Mutating a minibinder against an antibiotic biosynthesis monooxygenase

The target was an antibiotic biosynthesis monooxygenase from the Bacteroidota/Chlorobiota group.

Target sequence: MPKPLIRIVTMTFRPECAAAFVQLFDSVSDRIRRSPGCRHLTLLRDVDHPARFTTYSVWDSQDHLDDYRATTLFETTWKETKSMFAEPPVATSYVVERSDGAITSNQPLAGT

Starting binder sequence: MTVEELLSIAEKYYKEFKEKGDGYETIKELYKFFISKGFSKDIAKLLAQGLFLERFMDDAWDYLIRRYEKLQQ

Here is the predicted structure of the unmutated complex.
Amino acid sequence: MPKPLIRIVTMTFRPECAAAFVQLFDSVSDRIRRSPGCRHLTLLRDVDHPARFTTYSVWDSQDHLDDYRATTLFETTWKETKSMFAEPPVATSYVVERSDGAITSNQPLAGT
Amino acid sequence: MTVEELLSIAEKYYKEFKEKGDGYETIKELYKFFISKGFSKDIAKLLAQGLFLERFMDDAWDYLIRRYEKLQQ
């Protein structure tokens, strides 16, 4: 049974760029969510580091994520995003090993 | 060409880009660079996408492997 892919990207921005990054995310997030195979996209902000953000996204497969990363939408978004980094980003992909809730749906994450 | 040969090629050129700094900012520009080096369209596109990722994220190598294996199917 194919498992959906969870992609987590943590980005640390220069403090003066944090608001600009949120505006960029808002300008593109709906288009990203409409990419083939994208199930979910959430932007998280670190409570202890207000210019550090994490995207949490869920994809039907690694191929769907790879196809999205080959698009002009990704290229232009990422080029602009890079200009605002204070540190190199960290990105990792996961499949769910164990869960007692639905964290791979098209709905926002729910507290338990 | 083997996956190992592809990765060796990528390592050579990506190191060169890191050391020199460059004005190639887009995948299209990087693609033209690899075409000028004599690579086929499919390989030039793949190397350009991988270099773009390597400059901005640290998972370019796994990306290259997955895409090249798919290309060979």

Every structure and change in binding described here was predicted by computation, and none was measured.

Trial 1. Thr26Ile, made in the starting binder, was expected to weaken the complex severely. The binder's Thr26 sat in a loop, just grazing the target's Glu75 and Lys79, and with isoleucine there the binder could not be placed reliably. So light a contact hardly explained the loss, though the threonine hydroxyl may have helped shape the loop. The starting design remained the parent, the best design so far.

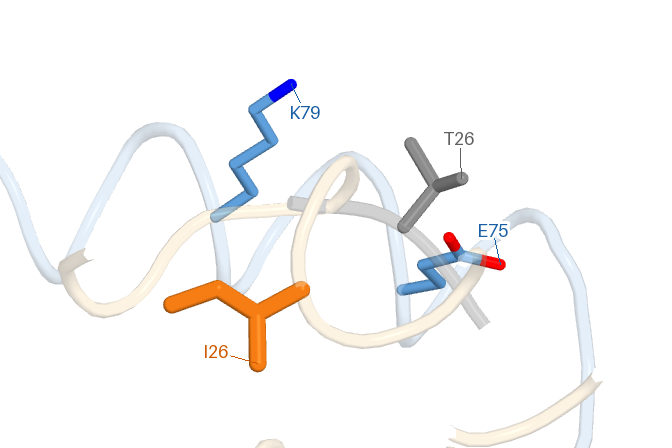
Thr26Ile laid onto the parent's pose near target Glu75 and Lys79, with the old side chain gray, the new one orange and target residues blue. Each close-up shows one of several predicted models, with close polar atoms joined by dashes; the text goes by what most predictions agree on, which may be fewer bonds.

Trial 2. The Phe52Tyr/Asp59Glu variant was predicted to bind far worse and was dropped. In the parent, Phe52 of helix 3 lay against the target's Phe74, Glu75 and Trp78, while Asp59, in the following loop, formed salt bridges with the target's Arg7 and Arg69. The variant had no trustworthy pose. A hydroxyl might have suited that largely aromatic pocket poorly, or the longer acid might have overshot the arginines.

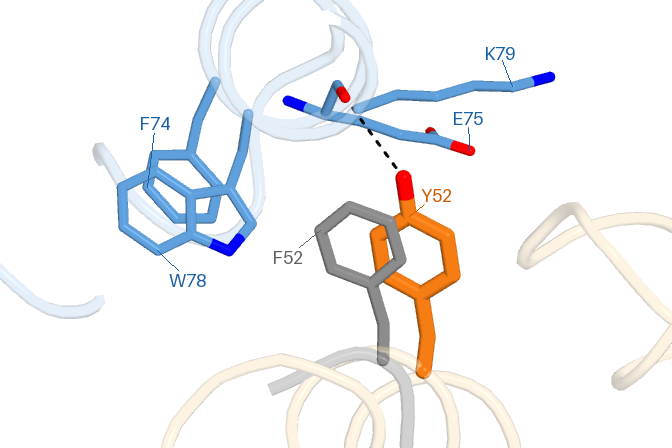
Phe52Tyr with target Phe74, Glu75, Trp78 and Lys79.

Trial 3. The computed affinity of Glu25Lys/Tyr63Phe came out about even with the parent's, and the parent stayed. Reversing the charge at loop position 25 ended its contact with the target's Lys79. In helix 4, Phe63 rested on the target's Asp66 as tyrosine had, suggesting that the ring sufficed for that contact. Elsewhere, the binder's Tyr24 reached the target's Lys82, and its Arg67 stopped packing against Asp66.

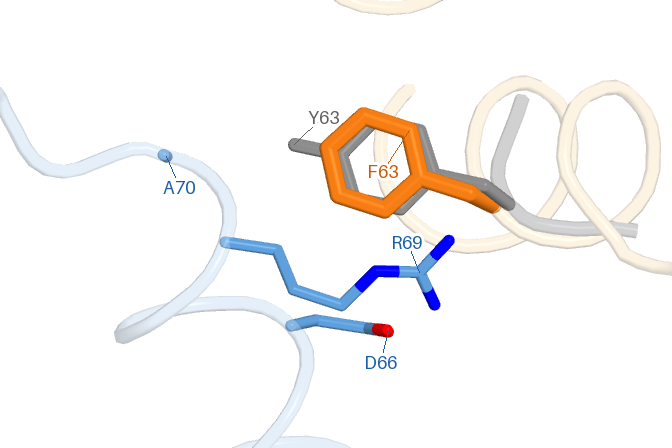
Tyr63Phe with target Asp66, Arg69 and Ala70.

Trial 4. The modelled outcome of Gln49Arg/Phe56Trp was essentially no change, so neither mutation was kept. In helix 3, Arg49 settled against the target's Ala70, which glutamine had only brushed. The bulkier Trp56, however, gave up phenylalanine's contacts with the target's Trp78 and Lys82 and found no lasting replacement. A gain and a loss may have cancelled.

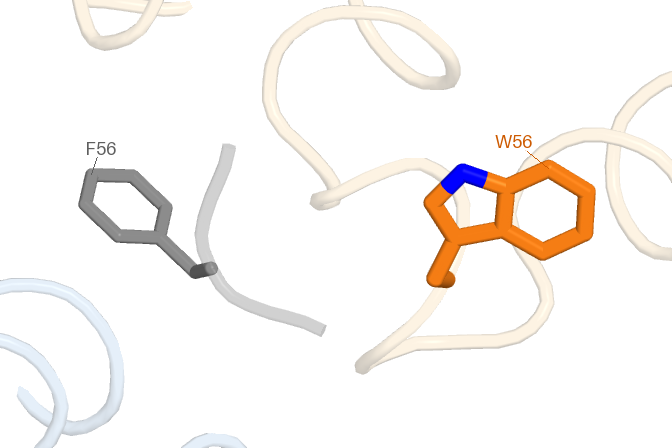
Phe56Trp, with the old binder laid onto the new pose and no target residue near enough to draw.

Trial 5. Here Leu53Ile raised predicted binding sharply, and the variant became the parent. Leucine, in helix 3, had touched the target's Arg69 and Phe74, whereas isoleucine kept only Arg69. Around it, the binder's Phe56 gained the target's Phe74 and Met57 gained Ala91, while Phe52 lost Trp78. Moving the branch closer to the backbone probably let the neighbouring hydrophobic side chains fit better.

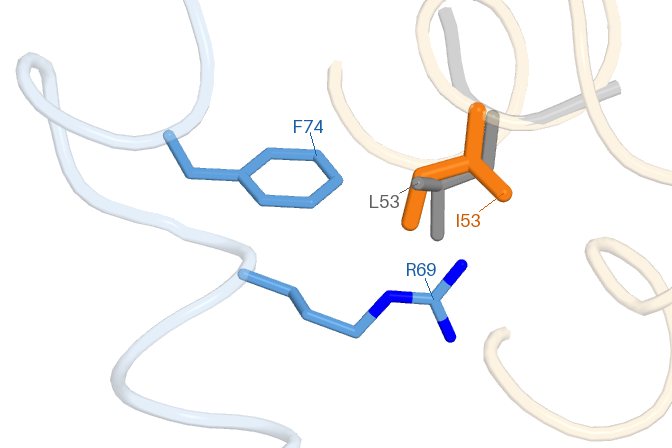
Leu53Ile with target Arg69 and Phe74.

Trial 6. With Arg66Leu, predicted engagement of the target waned drastically, and the mutation was discarded. The binder's Arg66, in helix 4, had lain against the target's Gln62 and formed a salt bridge with its Asp66, despite the like charge of the target's Arg69 nearby. Leucine left no dependable pose, suggesting that the salt bridge was worth more than relief from that repulsion.

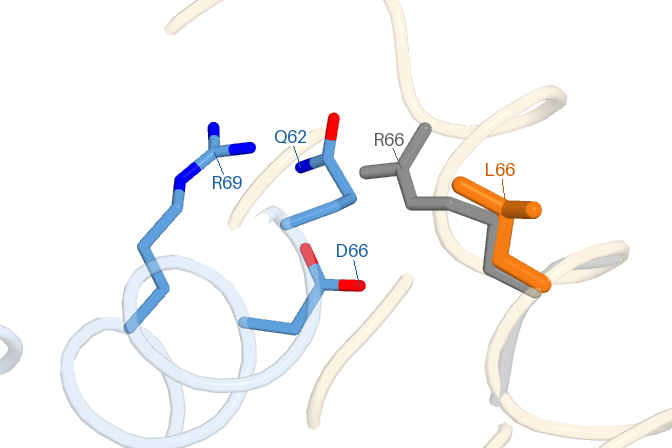
Arg66Leu laid onto the parent's pose, with target Gln62, Asp66 and Arg69.

Trial 7. Ile53Met was expected to weaken the complex greatly, so isoleucine stayed. Methionine held on to the target's Arg69 and also reached Phe74, but the binder's Met57 came away from Val9 and Ala91 on the target's strands. The longer, more flexible side chain seemed to make its own contact at a neighbour's expense.

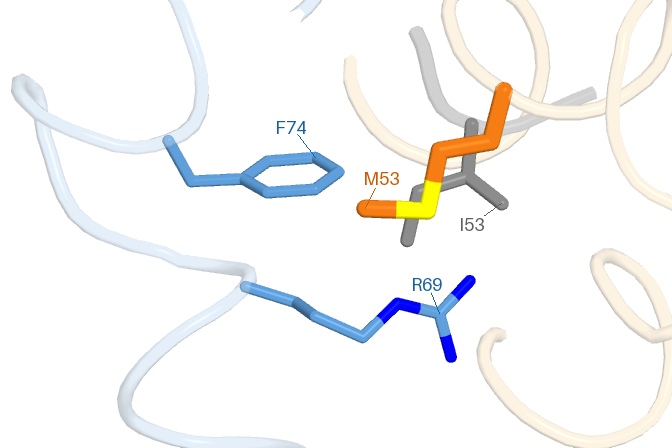
Ile53Met with target Arg69 and Phe74.

Trial 8. The Ile27Gln/Ile53Met variant was predicted to bind much worse and was set aside. Gln27, in helix 2, still touched the target's Glu75 but lost the backbone hydrogen bond to it. Met53 again reached Arg69 and Phe74, and this time the binder's Phe52 and Phe56 both lost Phe74. Since Ile53Met had been so costly alone, the effect of glutamine remained unclear.

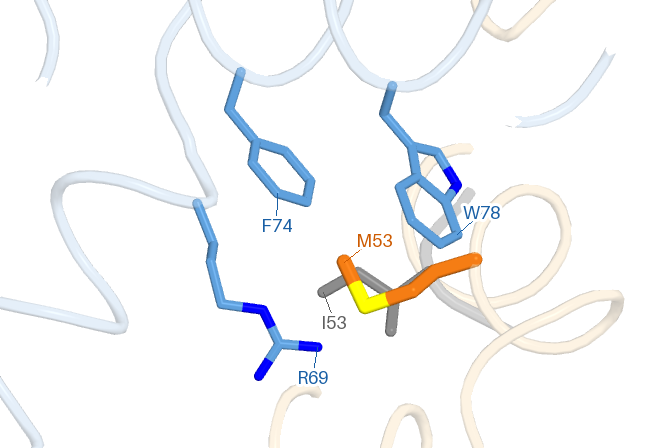
Ile53Met with target Arg69, Phe74 and Trp78.

Trial 9. The computed affinity of Glu25Tyr/Arg66Thr fell far behind the parent's, and both mutations were dropped. No convincing pose emerged. The binder's Glu25 had only skimmed the target's Lys79, whereas threonine at 66 could not replace the salt bridge to the target's Asp66. That echoed Arg66Leu, although the tyrosine may also have contributed.

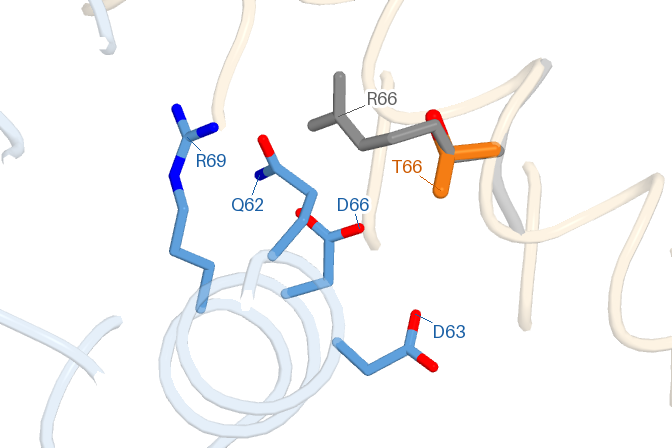
Arg66Thr laid onto the parent's pose, with target Gln62, Asp63, Asp66 and Arg69.

Trial 10. The predicted outcome of Asp59Tyr/Tyr63Leu was a heavy loss, and the parent stood. The pair removed both the carboxylate that paired with the target's Arg7 and Arg69 and the ring that lay on its Asp66, and the binder's position became uncertain. Losing an acid between arginines was a plausible cause, but the mutations were not tested apart.

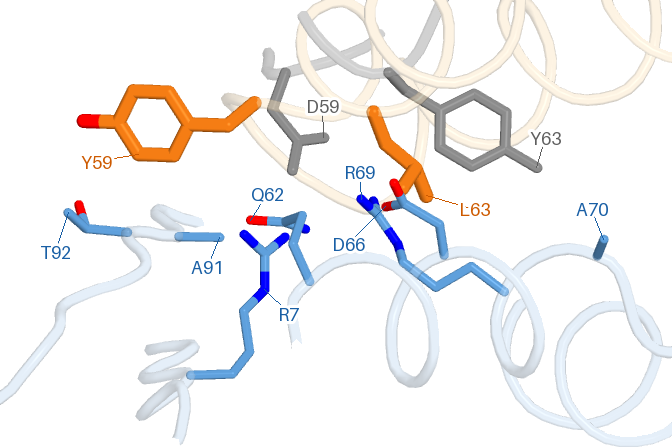
Asp59Tyr/Tyr63Leu laid onto the parent's pose, with target residues including Arg7, Asp66 and Arg69.

Trial 11. Here Glu25Asp/Met57Phe kept predicted binding roughly steady and was not adopted. Asp25 only brushed the target's Glu75 and Lys79. In the loop after helix 3, Met57 had touched the target's Val9, Trp78 and Ala91, and phenylalanine traded Val9 for Phe74 and Pro89. The binder's Phe56 meanwhile exchanged Phe74 for Lys79. The hydrophobic patch evidently had room for a ring, though the pair brought no net benefit.

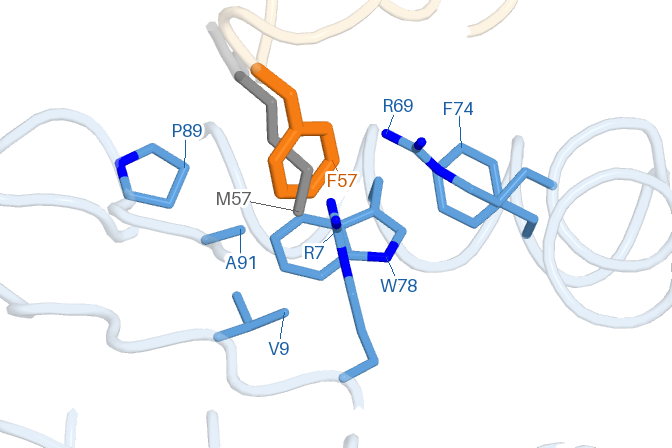
Met57Phe with target residues including Val9, Phe74, Trp78, Pro89 and Ala91.

Trial 12. With Ile27Val/Met57Phe, modelled engagement of the target intensified, and this variant became the parent. The smaller Val27 preserved both the packing and the backbone hydrogen bond with the target's Glu75. Phe57 lay on the target's Trp78, Pro89 and Ala91, giving up Val9, and the binder's Phe56 lost Phe74. Since Met57Phe had just appeared in a neutral pair, valine or the combination may have mattered, but neither mutation was isolated.

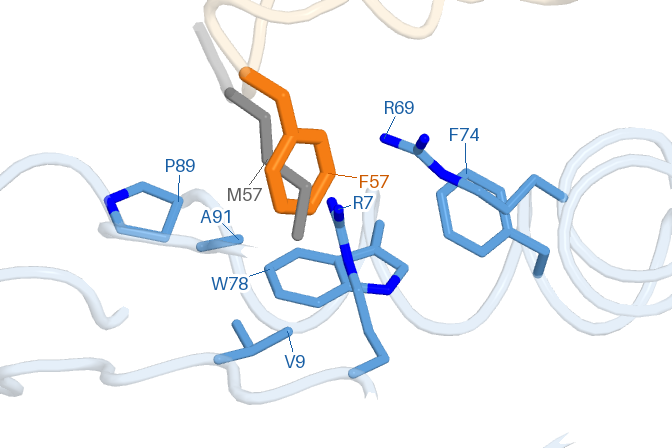
Met57Phe with target residues including Val9, Trp78, Pro89 and Ala91.

Trial 13. Glu25Tyr/Phe52Tyr was expected to weaken the complex substantially and was discarded. Tyr25 made no persistent contact. Tyr52 formed a hydrogen bond to the backbone of the target's Glu75 and still packed on that residue, but it lost Phe74 and Lys79, while the binder's Phe57 picked up Phe74. The new bond may have drawn the ring from its seat. Each tyrosine had also appeared in an earlier losing pair, so blame could not be assigned.

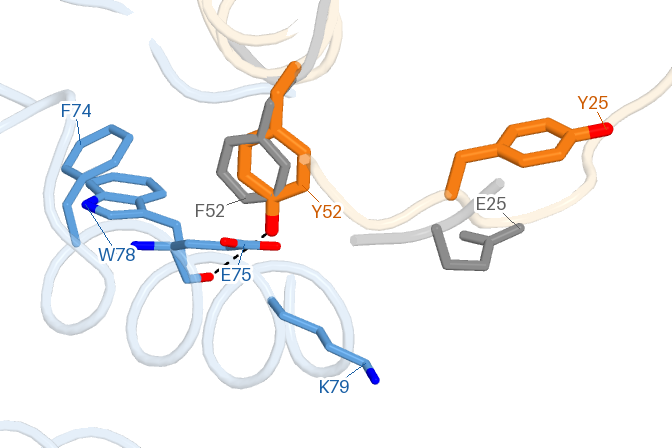
Glu25Tyr/Phe52Tyr with target Phe74, Glu75, Trp78 and Lys79.

Trial 14. The Lys70Tyr variant was predicted to bind far worse, so lysine stayed. The binder's Lys70, in helix 4, had packed against the target's Asp63 and formed a salt bridge with it, whereas tyrosine scarcely reached it. The binder's Phe57 gained the target's Phe74, apparently without compensating. This acidic part of the target seemed to need a positive partner.

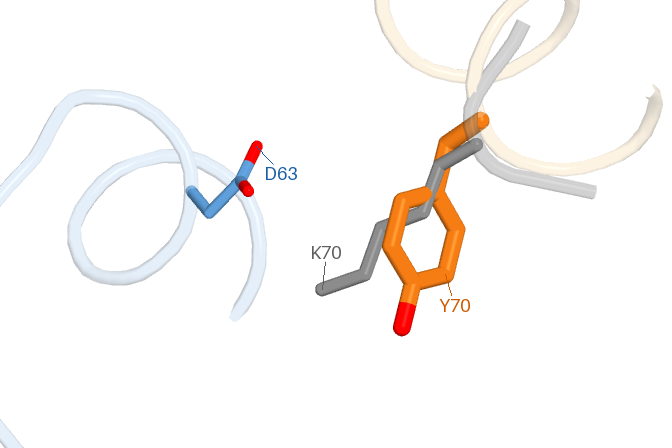
Lys70Tyr with target Asp63.

Trial 15. The computed affinity of Gln49Glu/Arg67Gln came out well behind the parent's, and the pair was dropped. Gln49 had rested on the target's Ala70, while the binder's Arg67 had packed on the target's Asp66 and paired with its Asp67. The variant could not be positioned with confidence. Both mutations made the binder more negative near an acidic stretch, so either could have hurt.

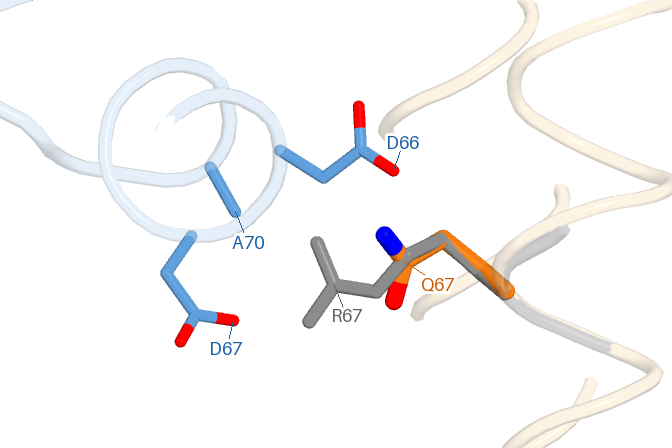
Arg67Gln laid onto the parent's pose, with target Asp66, Asp67 and Ala70.

Trial 16. The predicted outcome of Arg55Gln/Phe57Met was little change, and the parent was retained. Arg55, in helix 3, had made no lasting contact, while glutamine formed a hydrogen bond with the target's Lys82. The restored Met57 regained the target's Val9, kept Trp78 and Ala91, and lost Pro89. Either hydrophobic residue seemed workable at 57, although the new hydrogen bond could have masked a cost.

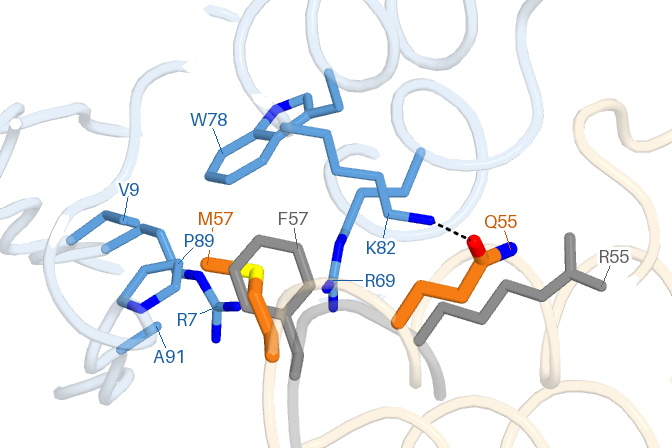
Arg55Gln/Phe57Met with target residues including Val9, Trp78, Lys82, Pro89 and Ala91.

Trial 17. Here Arg55Met/Tyr63Phe raised predicted binding and was carried forward. Met55, like arginine, had no steady partner, and Phe63 kept the contact with the target's Asp66. The differences lay elsewhere, as the binder's Phe56 gained the target's Phe85 and Phe57 exchanged Pro89 for Phe74. Closer aromatic packing may have helped, but the mutated residues' own contacts did not explain the gain.

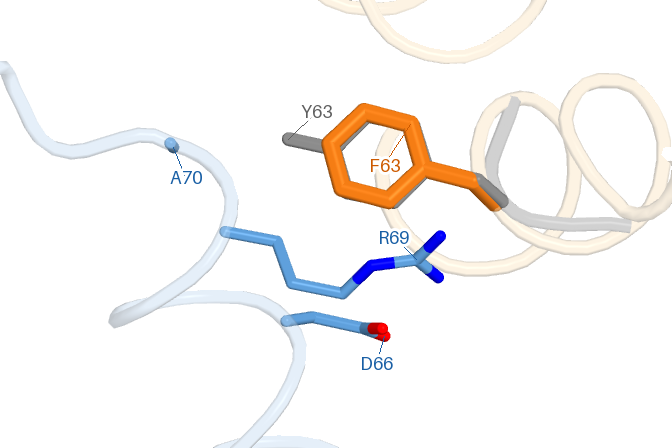
Tyr63Phe with target Asp66, Arg69 and Ala70.

Trial 18. With Gly21Glu/Lys70Arg, modelled engagement of the target grew stronger, giving a new parent. Loop position 21 made no regular contact before or after. Lys70 had by now been only grazing the target's Asp63 and Asp67, whereas arginine packed on Asp63 and formed salt bridges with both. The binder's Thr26 also settled against the target's Lys79. Arginine's broad charged group offered a likely explanation, though Glu21 could have contributed indirectly.

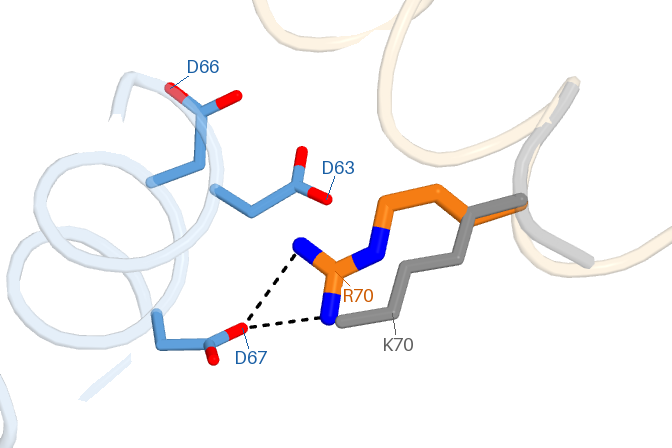
Lys70Arg with target Asp63, Asp66 and Asp67.

Trial 19. Thr26Trp/Arg67Leu was expected to weaken the complex markedly and was not kept. Trp26 lost threonine's contact with the target's Lys79. Leu67 lost the salt bridge to the target's Asp67 and only skimmed Asp66. Each position had now taken a large hydrophobic residue in place of a polar one, and either could have caused the loss.

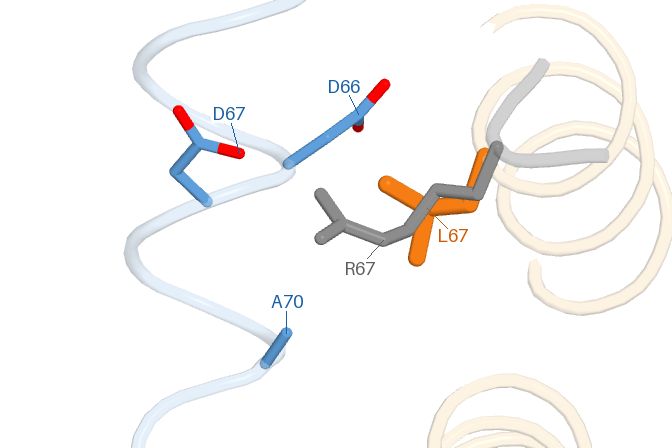
Arg67Leu with target Asp66, Asp67 and Ala70.

The best design overall came from trial 18 and carried Gly21Glu/Ile27Val/Leu53Ile/Arg55Met/Met57Phe/Tyr63Phe/Lys70Arg. It was predicted to bind far better than the starting design, with a confidently modelled interface.

Final binder sequence: MTVEELLSIAEKYYKEFKEKEDGYETVKELYKFFISKGFSKDIAKLLAQGLFIEMFFDDAWDFLIRRYERLQQ

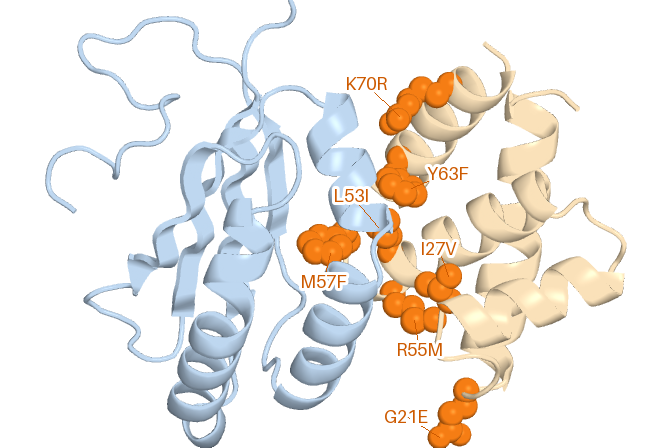
The whole final complex, with the target pale blue, the binder pale orange and side chains that differ from the start as orange spheres.

So what did this target want? The predictions favored a closely fitted hydrophobic group against its Phe74, Trp78, Phe85 and Ala91. The binder supplied phenylalanine at 52 and 56, phenylalanine or methionine at 57, and isoleucine at 53, which clearly outperformed leucine and methionine. At the edge, Val27 held the target's Glu75 through packing and a backbone hydrogen bond, and the small, polar Thr26 lay against Lys79.

The predictions also favored complementary charges. The binder's Asp59 faced the target's Arg7 and Arg69, and its arginines at 66, 67 and 70 met the target's Asp63, Asp66 and Asp67, with an aromatic ring at binder position 63 resting on Asp66.

The changes to avoid, on these predictions, were neutral residues at binder positions 66 or 70, methionine at 53 and bulky hydrophobic residues at 26. Tyrosine at 25 or 52, replacement of Asp59 and loss of Arg67 also looked unfavorable, though each was tested only alongside another mutation.